The target is a transporter from Gammaproteobacteria.

Target sequence: MFWPFAAEAELAVDEIYSPRITAGDLEIGVVGAFLDSQGSEDDNLRFDQWEIGYGITDRFSAELNFNAIKSPGRAYSLDEYEIELIGNFFQDHESAAGLFLELSKEHRGTASEITIGPLYERQLADHYQVLTNVLVGRSFGEDDEQLELTGSIQAAYTKSETFQPALEYYGARNNHLLGPAILAEVRVGSSLLELQAGVAFGLNAESDDVIYRWELGMEL

Starting binder: MAEFLARLLRRYPSQHRPIARAAVKRLERDQANGIPLSPEDQQLLRDARPMARSYEAYLEWRRRQ

Modelled complex:
Amino acid sequence: MFWPFAAEAELAVDEIYSPRITAGDLEIGVVGAFLDSQGSEDDNLRFDQWEIGYGITDRFSAELNFNAIKSPGRAYSLDEYEIELIGNFFQDHESAAGLFLELSKEHRGTASEITIGPLYERQLADHYQVLTNVLVGRSFGEDDEQLELTGSIQAAYTKSETFQPALEYYGARNNHLLGPAILAEVRVGSSLLELQAGVAFGLNAESDDVIYRWELGMEL
Amino acid sequence: MAEFLARLLRRYPSQHRPIARAAVKRLERDQANGIPLSPEDQQLLRDARPMARSYEAYLEWRRRQ
């Protein structure tokens, strides 16, 4: 009989990672998600991933994440932390590809997870960008330890830096969501603010219903 | 409390483990502090323990809803 420890499940609606890396770039930010119960009490789920990232070389970056959760009837608290590594295979003005590796650990528990997979970005004529992540994760310290395959696609119209409408797909086994997003980049002095907001809708009865997401980042 | 947690479990299948785990932790804390559980909360505690560990247990619970 398996020992019944379980890691927190990772949201299907998550950051869609770019393989592009710039040596010496320091980035801070928050990536959030909100799950609405449609109840009248403190009964919603909120996730916030606080991030600090650094381009170690032109081909290698690292990021530390601190994941907080607010769940029904509980205080906002640290849930897990993560180390993320990205290795760039190539990048030019039309495309980029890389490899993503993430190690995560439950803050006050024994559960952990390793996730790995390719990242791909393609610029298309007429100001379109497509970003794709295909990841496989394995959890440890869970009752049902298994491989999880996840995928995400973002297609954005990037003609205006401050208003980039996008369509996003998030997929996993038995969980498929699709929805719109808006991306923006705003230069403030020598810093770059990055903003995103979106909503993803479940495509079938087995999927999550609706997830709101946002992202606020600053490249220093 | 049982009603809104059950609503979350129905709306967010991918989150059945963290939601069920939160329910178990909260209800067990209430018991430890001497707060009596309603019959609905007692049933939720019984159902949530397996759901915190297993998607199959969640699906069985989901069918009973």

All structures and changes in binding described here are computed predictions, not measurements.

## Mutant Q15M

Variant Q15M is predicted to be strongly affinity-lowering. In the starting design, Gln15 sits in a binder loop and only grazes the target's Ala9, Glu10, Leu11, Leu35 and Phe47. Methionine removes its polar amide, and the mutant cannot be placed reliably on the target. Such light contacts do not explain so large a loss.

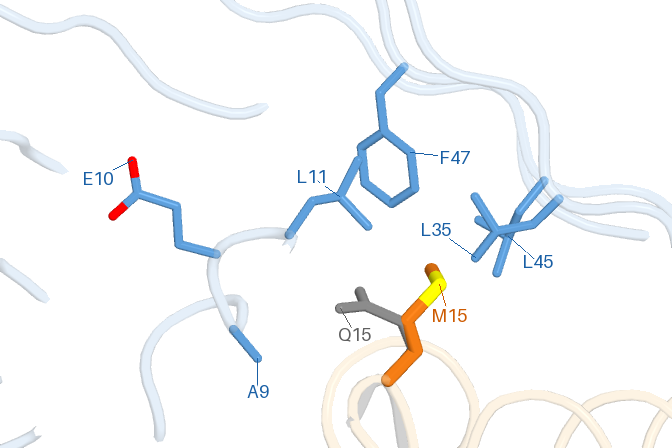
Q15M overlaid on the lead's pose near target Leu11, Leu35 and Phe47, with the old side chain gray, the new one orange and target residues blue. Throughout, dashed lines are the polar contacts of just the one model drawn; the text follows the consensus of the predictions, so the two can differ.

## Mutant Y12R

The Y12R variant is expected to bind far less tightly than the current lead. The binder's loop residue Tyr12 rests against target Leu35, Asp208, Val210 and Ile211 and hydrogen-bonds to the backbone of Asp36 and Val210. Arginine yields no dependable pose, probably because a flexible, charged side chain cannot replace a ring on this largely hydrophobic patch.

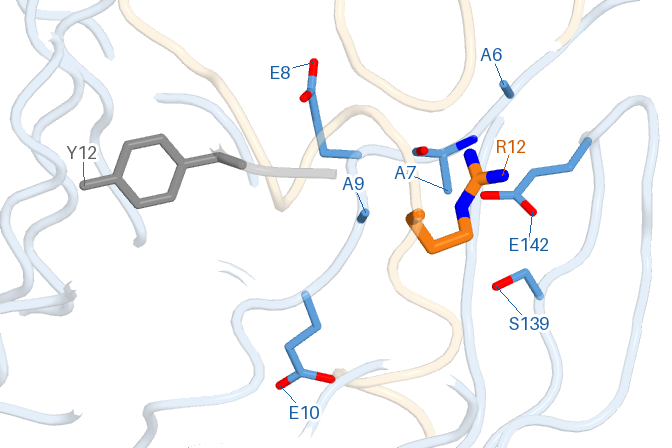
Y12R overlaid on the lead's pose, with target Glu8, Glu10 and Glu142.

## Mutant R53Y

The substitution R53Y is made in the binder's third helix, and the predicted outcome is a steep decline in binding. Arg53 has no lasting contact with the target, and the mutant's placement is uncertain, so the contacts leave this result unexplained.

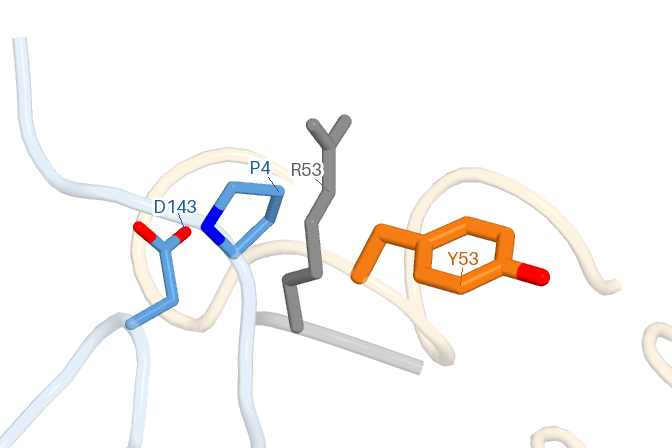
R53Y overlaid on the lead's pose, with target Pro4 and Asp143.

## Mutant P13G

Variant P13G is modelled as sharply affinity-lowering. Binder Pro13 lies against target Ser207 and Asp208, in the loop after the first helix. With glycine, no trustworthy complex emerges. Losing the ring removes packing surface and may loosen the loop that positions the binder's Tyr12 and Ser14.

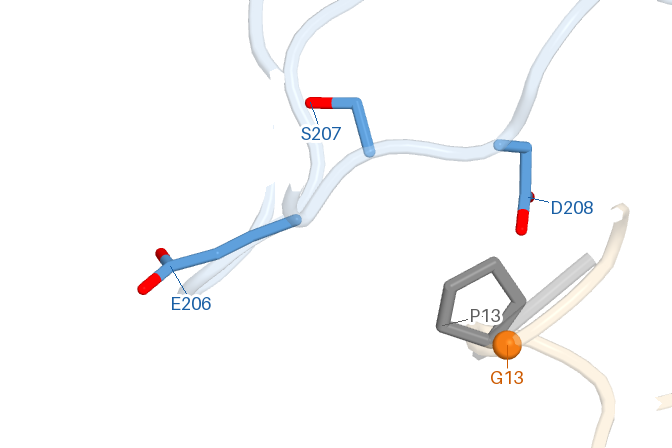
P13G overlaid on the lead's pose, with target Glu206, Ser207 and Asp208.

## Mutant R17F

The R17F variant is predicted to bind much more weakly than the current lead. Arg17, in the binder's second helix, brushes target Ala6 and Asp144, while the phenylalanine mutant has no well-defined pose. A positive charge near this acidic target loop may matter more than the slight contact suggests.

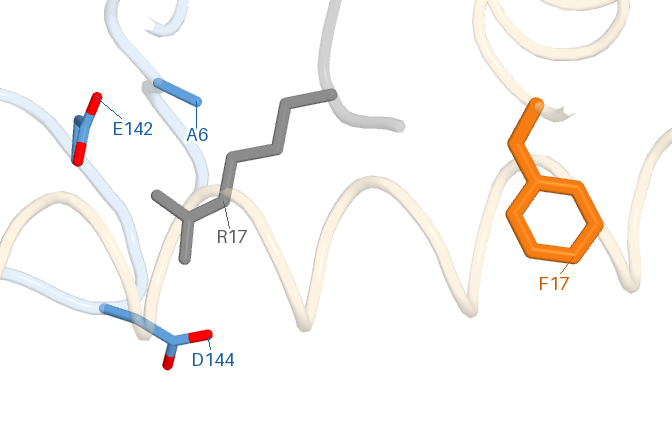
R17F overlaid on the lead's pose, with target Ala6, Glu142 and Asp144.

## Mutant R11N

The binder's first helix receives R11N, and computed binding falls sharply. Arg11 forms both a salt bridge and a backbone-to-backbone hydrogen bond with target Asp209. It also hydrogen-bonds to the backbone of target Asp36 and lies along Ser37 and Gln38. The mutant's contacts cannot be assigned, but asparagine is neutral and probably too short to span these two stretches of the target.

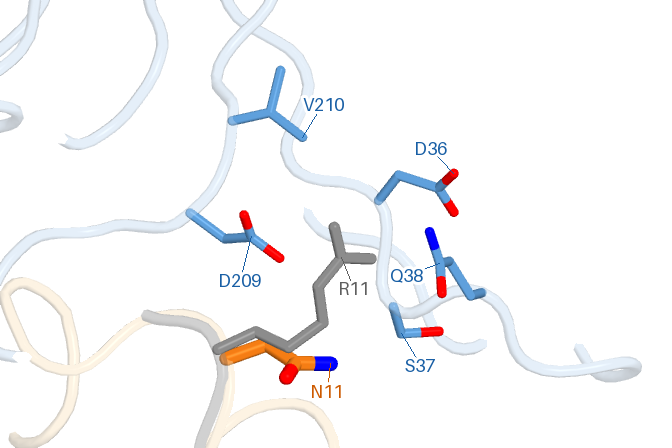
R11N overlaid on the lead's pose, with target Asp36, Ser37, Gln38 and Asp209.

## Mutant S14T

Variant S14T is predicted to lower affinity greatly. The binder's loop residue Ser14 hydrogen-bonds to target Asp208 through both its side chain and its backbone. Threonine keeps the hydroxyl, yet gives no reliable pose. Its extra methyl group may crowd the site or turn the hydroxyl away.

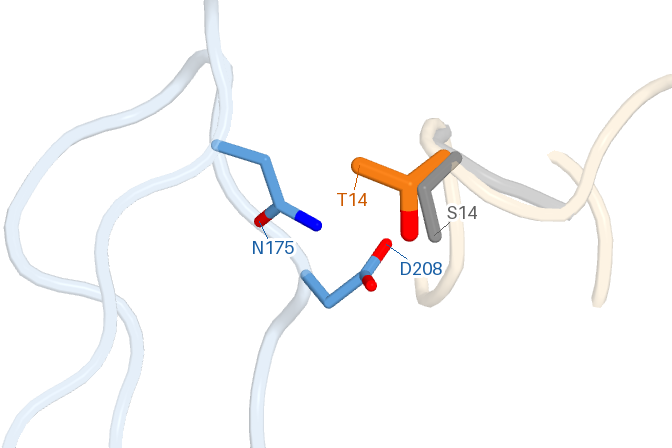
S14T overlaid on the lead's pose, with target Asn175 and Asp208.

## Mutant P13D

The P13D variant is modelled as binding far less tightly than the current lead. It gives up the proline that meets target Ser207 and Asp208, and its own pose is uncertain. Repulsion from Asp208 could contribute, but neutral glycine also fares badly, which points to proline's shape and rigidity as the shared loss.

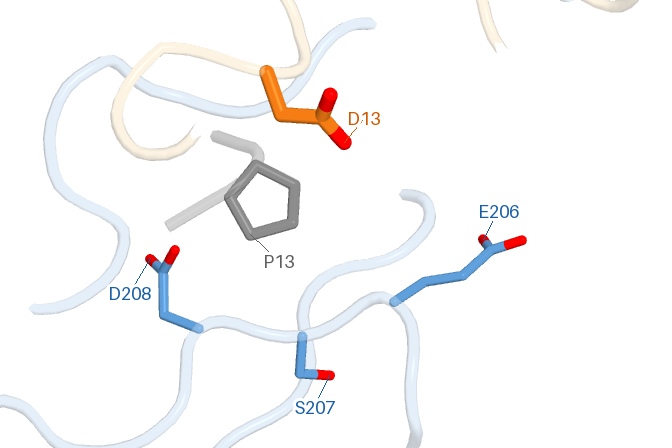
P13D with target Glu206, Ser207 and Asp208.

## Mutant R53F

The binder is changed by R53F, and the outcome is a large predicted decline. Again a side chain with no stable target contact is replaced, and no convincing complex results. Phenylalanine fares like tyrosine, so the tyrosine hydroxyl is unlikely to be the problem.

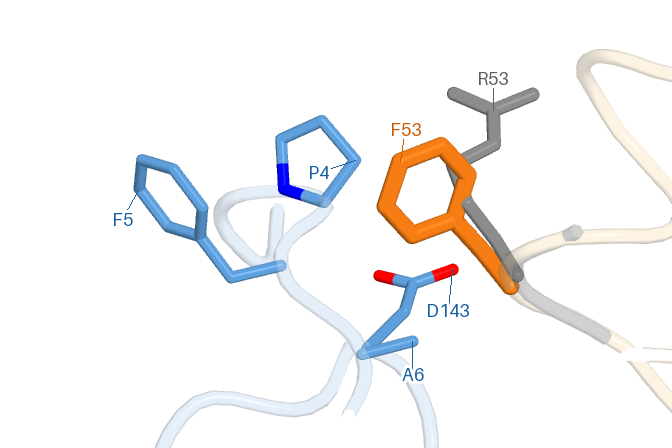
R53F overlaid on the lead's pose, with target Pro4, Phe5, Ala6 and Asp143.

## Mutant F4R

Variant F4R is predicted to be affinity-preserving. Phe4, in the binder's first helix, leans on target Asp43, and arginine turns that contact into a salt bridge. Binder Tyr12 gains contact with target Asp209 but loses Ile211, and binder Arg11 loses its packing against target Ser37. Gains and losses appear to cancel, and the substitution is not carried forward.

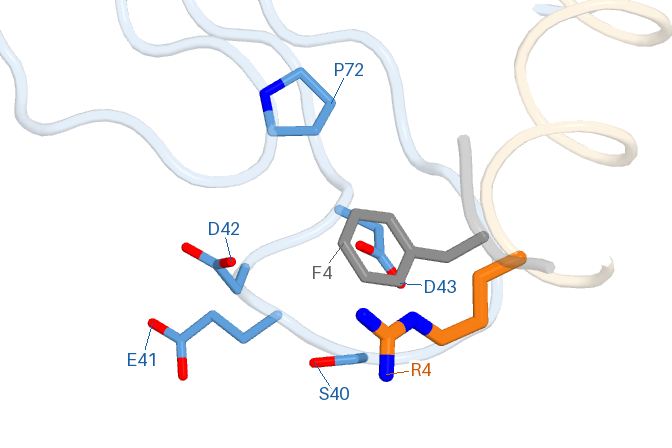
F4R with target Glu41, Asp42, Asp43 and Pro72.

## Mutant R11E

The R11E variant is expected to bind much less tightly than the current lead. It cannot be positioned with confidence, but glutamate would put a negative charge where binder Arg11 pairs with target Asp209. Together with R11N, this suggests that the position needs arginine's reach and positive charge.

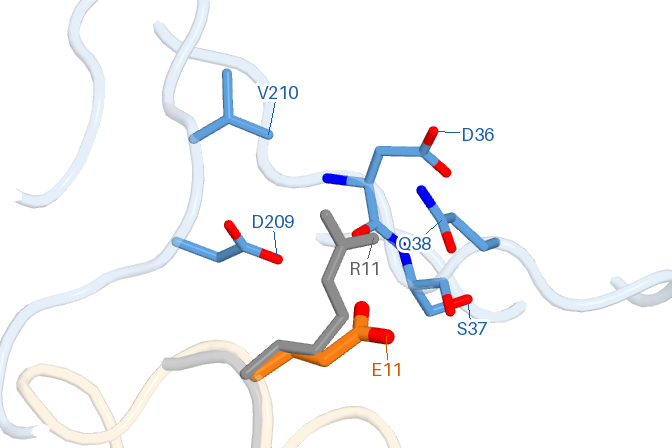
R11E overlaid on the lead's pose, with target Asp36, Gln38 and Asp209.

## Mutant R53H

The substitution R53H is introduced, and modelled binding drops steeply, again without a dependable pose. All three replacements for binder Arg53 put a mostly or wholly neutral ring in place of a flexible cation. Arginine may support the binder's fold or attract the acidic target from a distance, though no steady contact with the target accounts for its importance.

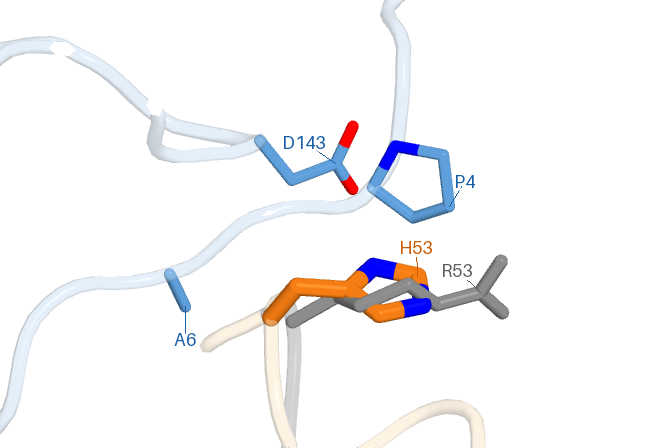
R53H overlaid on the lead's pose, with target Pro4, Ala6 and Asp143.

## Mutant R26I

Variant R26I is computed to be affinity-lowering, though less severely than the earlier losses. Arg26, in the binder's second helix, only skims target Gly73, and the mutant's placement is unresolved. A branched hydrophobic side chain may suit this spot poorly, but the contacts say little. The starting design remains the current lead.

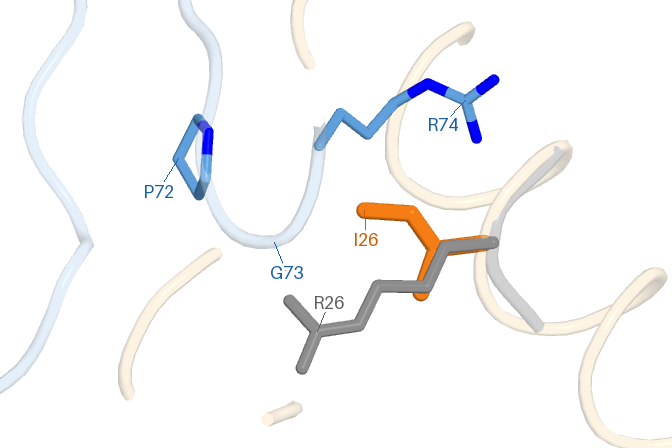
R26I overlaid on the lead's pose, with target Pro72, Gly73 and Arg74.

## Mutant L5F

The L5F variant is predicted to bind more tightly than the current lead, and replaces it. Leu5, in the binder's first helix, sits against target Pro72, whereas Phe5 makes only glancing contact with target Leu45 and Ser71.

The binder also shifts on the target. Its Phe4 gains packing against target Ser37 and Asn44, its Leu8 trades target Pro72 for Leu35, and its Arg11 loses packing against target Ser37. The benefit probably comes from this reseating of the helix more than from the new ring's own contacts.

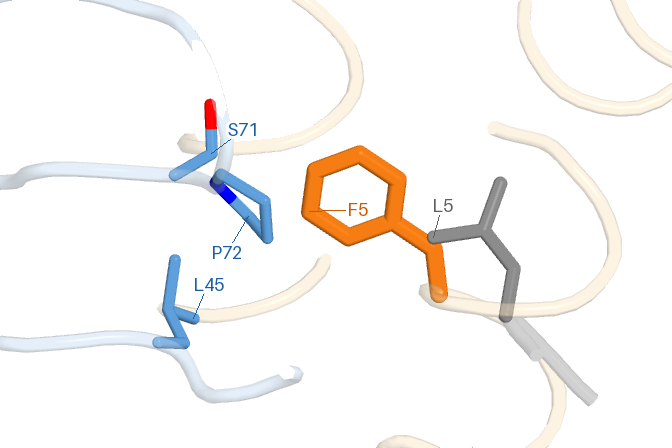
L5F with target Leu45, Ser71 and Pro72.

## Mutant R29E

R29E is added to the L5F lead, and predicted binding is essentially unchanged. Arg29, in the binder's second helix, lies close to the like-charged target Arg74, and glutamate makes a salt bridge there instead. However, binder Lys25 loses its salt bridge to target Asp79 and ends up near target Arg108. One favorable pairing seems to cost another, and the lead keeps Arg29.

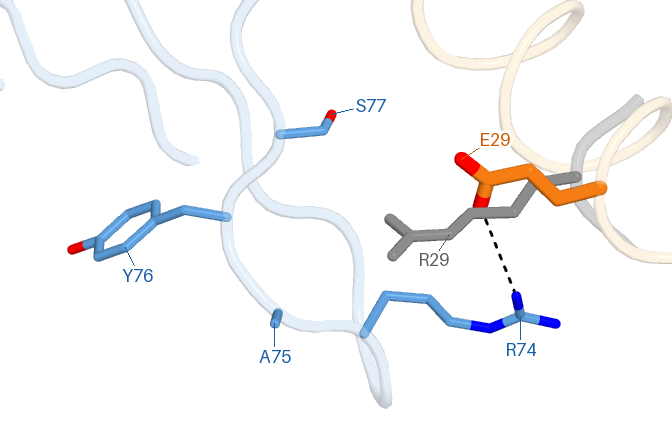
R29E with target Arg74, Ala75, Tyr76 and Ser77.

## Mutant R26E

Variant R26E, made on the L5F lead, is predicted to be affinity-enhancing and is kept. In that lead's shifted pose, binder Arg26 hydrogen-bonds to target Ser71 and the backbone of Pro72. Glu26 instead packs against target Arg74 and forms a salt bridge with it, while binder Lys25 gains a hydrogen bond to target Ser77.

Charge pairing is the likely benefit. Isoleucine cannot offer it, although R26I lacks L5F and so is not a direct comparison.

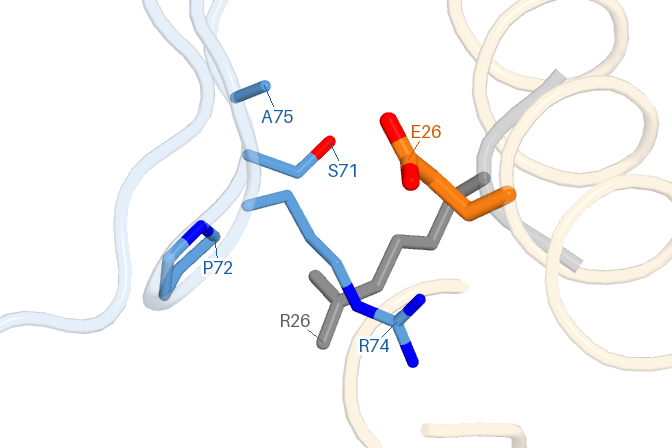
R26E with target Ser71, Pro72, Arg74 and Ala75.

## What the target wants

The best design is L5F/R26E, which has a confidently modelled interface and is predicted to bind far better than the start.

Final binder: MAEFFARLLRRYPSQHRPIARAAVKELERDQANGIPLSPEDQQLLRDARPMARSYEAYLEWRRRQ

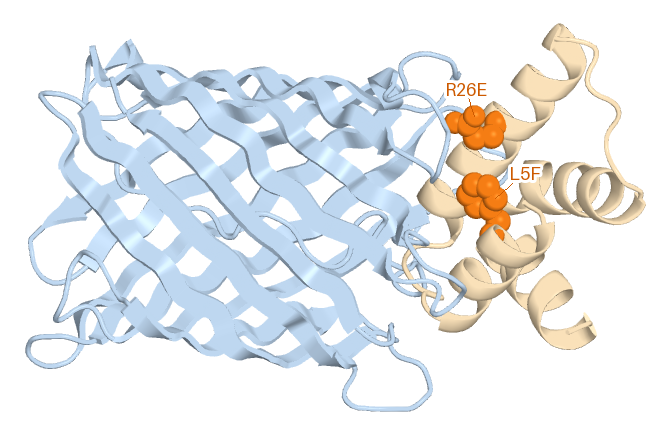
The whole complex, with the target pale blue, the binder pale orange and the L5F/R26E side chains as orange spheres.

The predictions favor keeping binder residues 11 to 15 intact. That means a long cation at Arg11 for target Asp209, an aromatic ring with a hydroxyl at Tyr12 for the patch around target Leu35 and Val210, a rigid Pro13, and a small hydroxyl side chain at Ser14 for target Asp208. Binder Gln15 and Arg17 also merit keeping: in the final complex, the first packs against target Leu11, Ala12 and Leu35, and the second pairs with target Glu142.

In that complex, the binder's hydrophobic Phe4, Leu8, Pro18, Ile19 and Ala22 cover target Leu35, Leu45, Phe47 and Ile69. Of those positions only 4 is varied, and it tolerates arginine. Phenylalanine is favored at binder position 5, apparently for how it seats the helix.

Charge is best matched locally. The target is broadly acidic, and binder Arg21 engages its Asp79, Glu80 and Glu106, but target Arg74 favors an acidic partner at binder position 26, alongside Asp30. The predictions argue against removing the binder's positive charge at 11 or 17, making even a conservative substitution such as S14T in its contact loop, or putting an aromatic ring at position 53, however dispensable Arg53 looks from its contacts.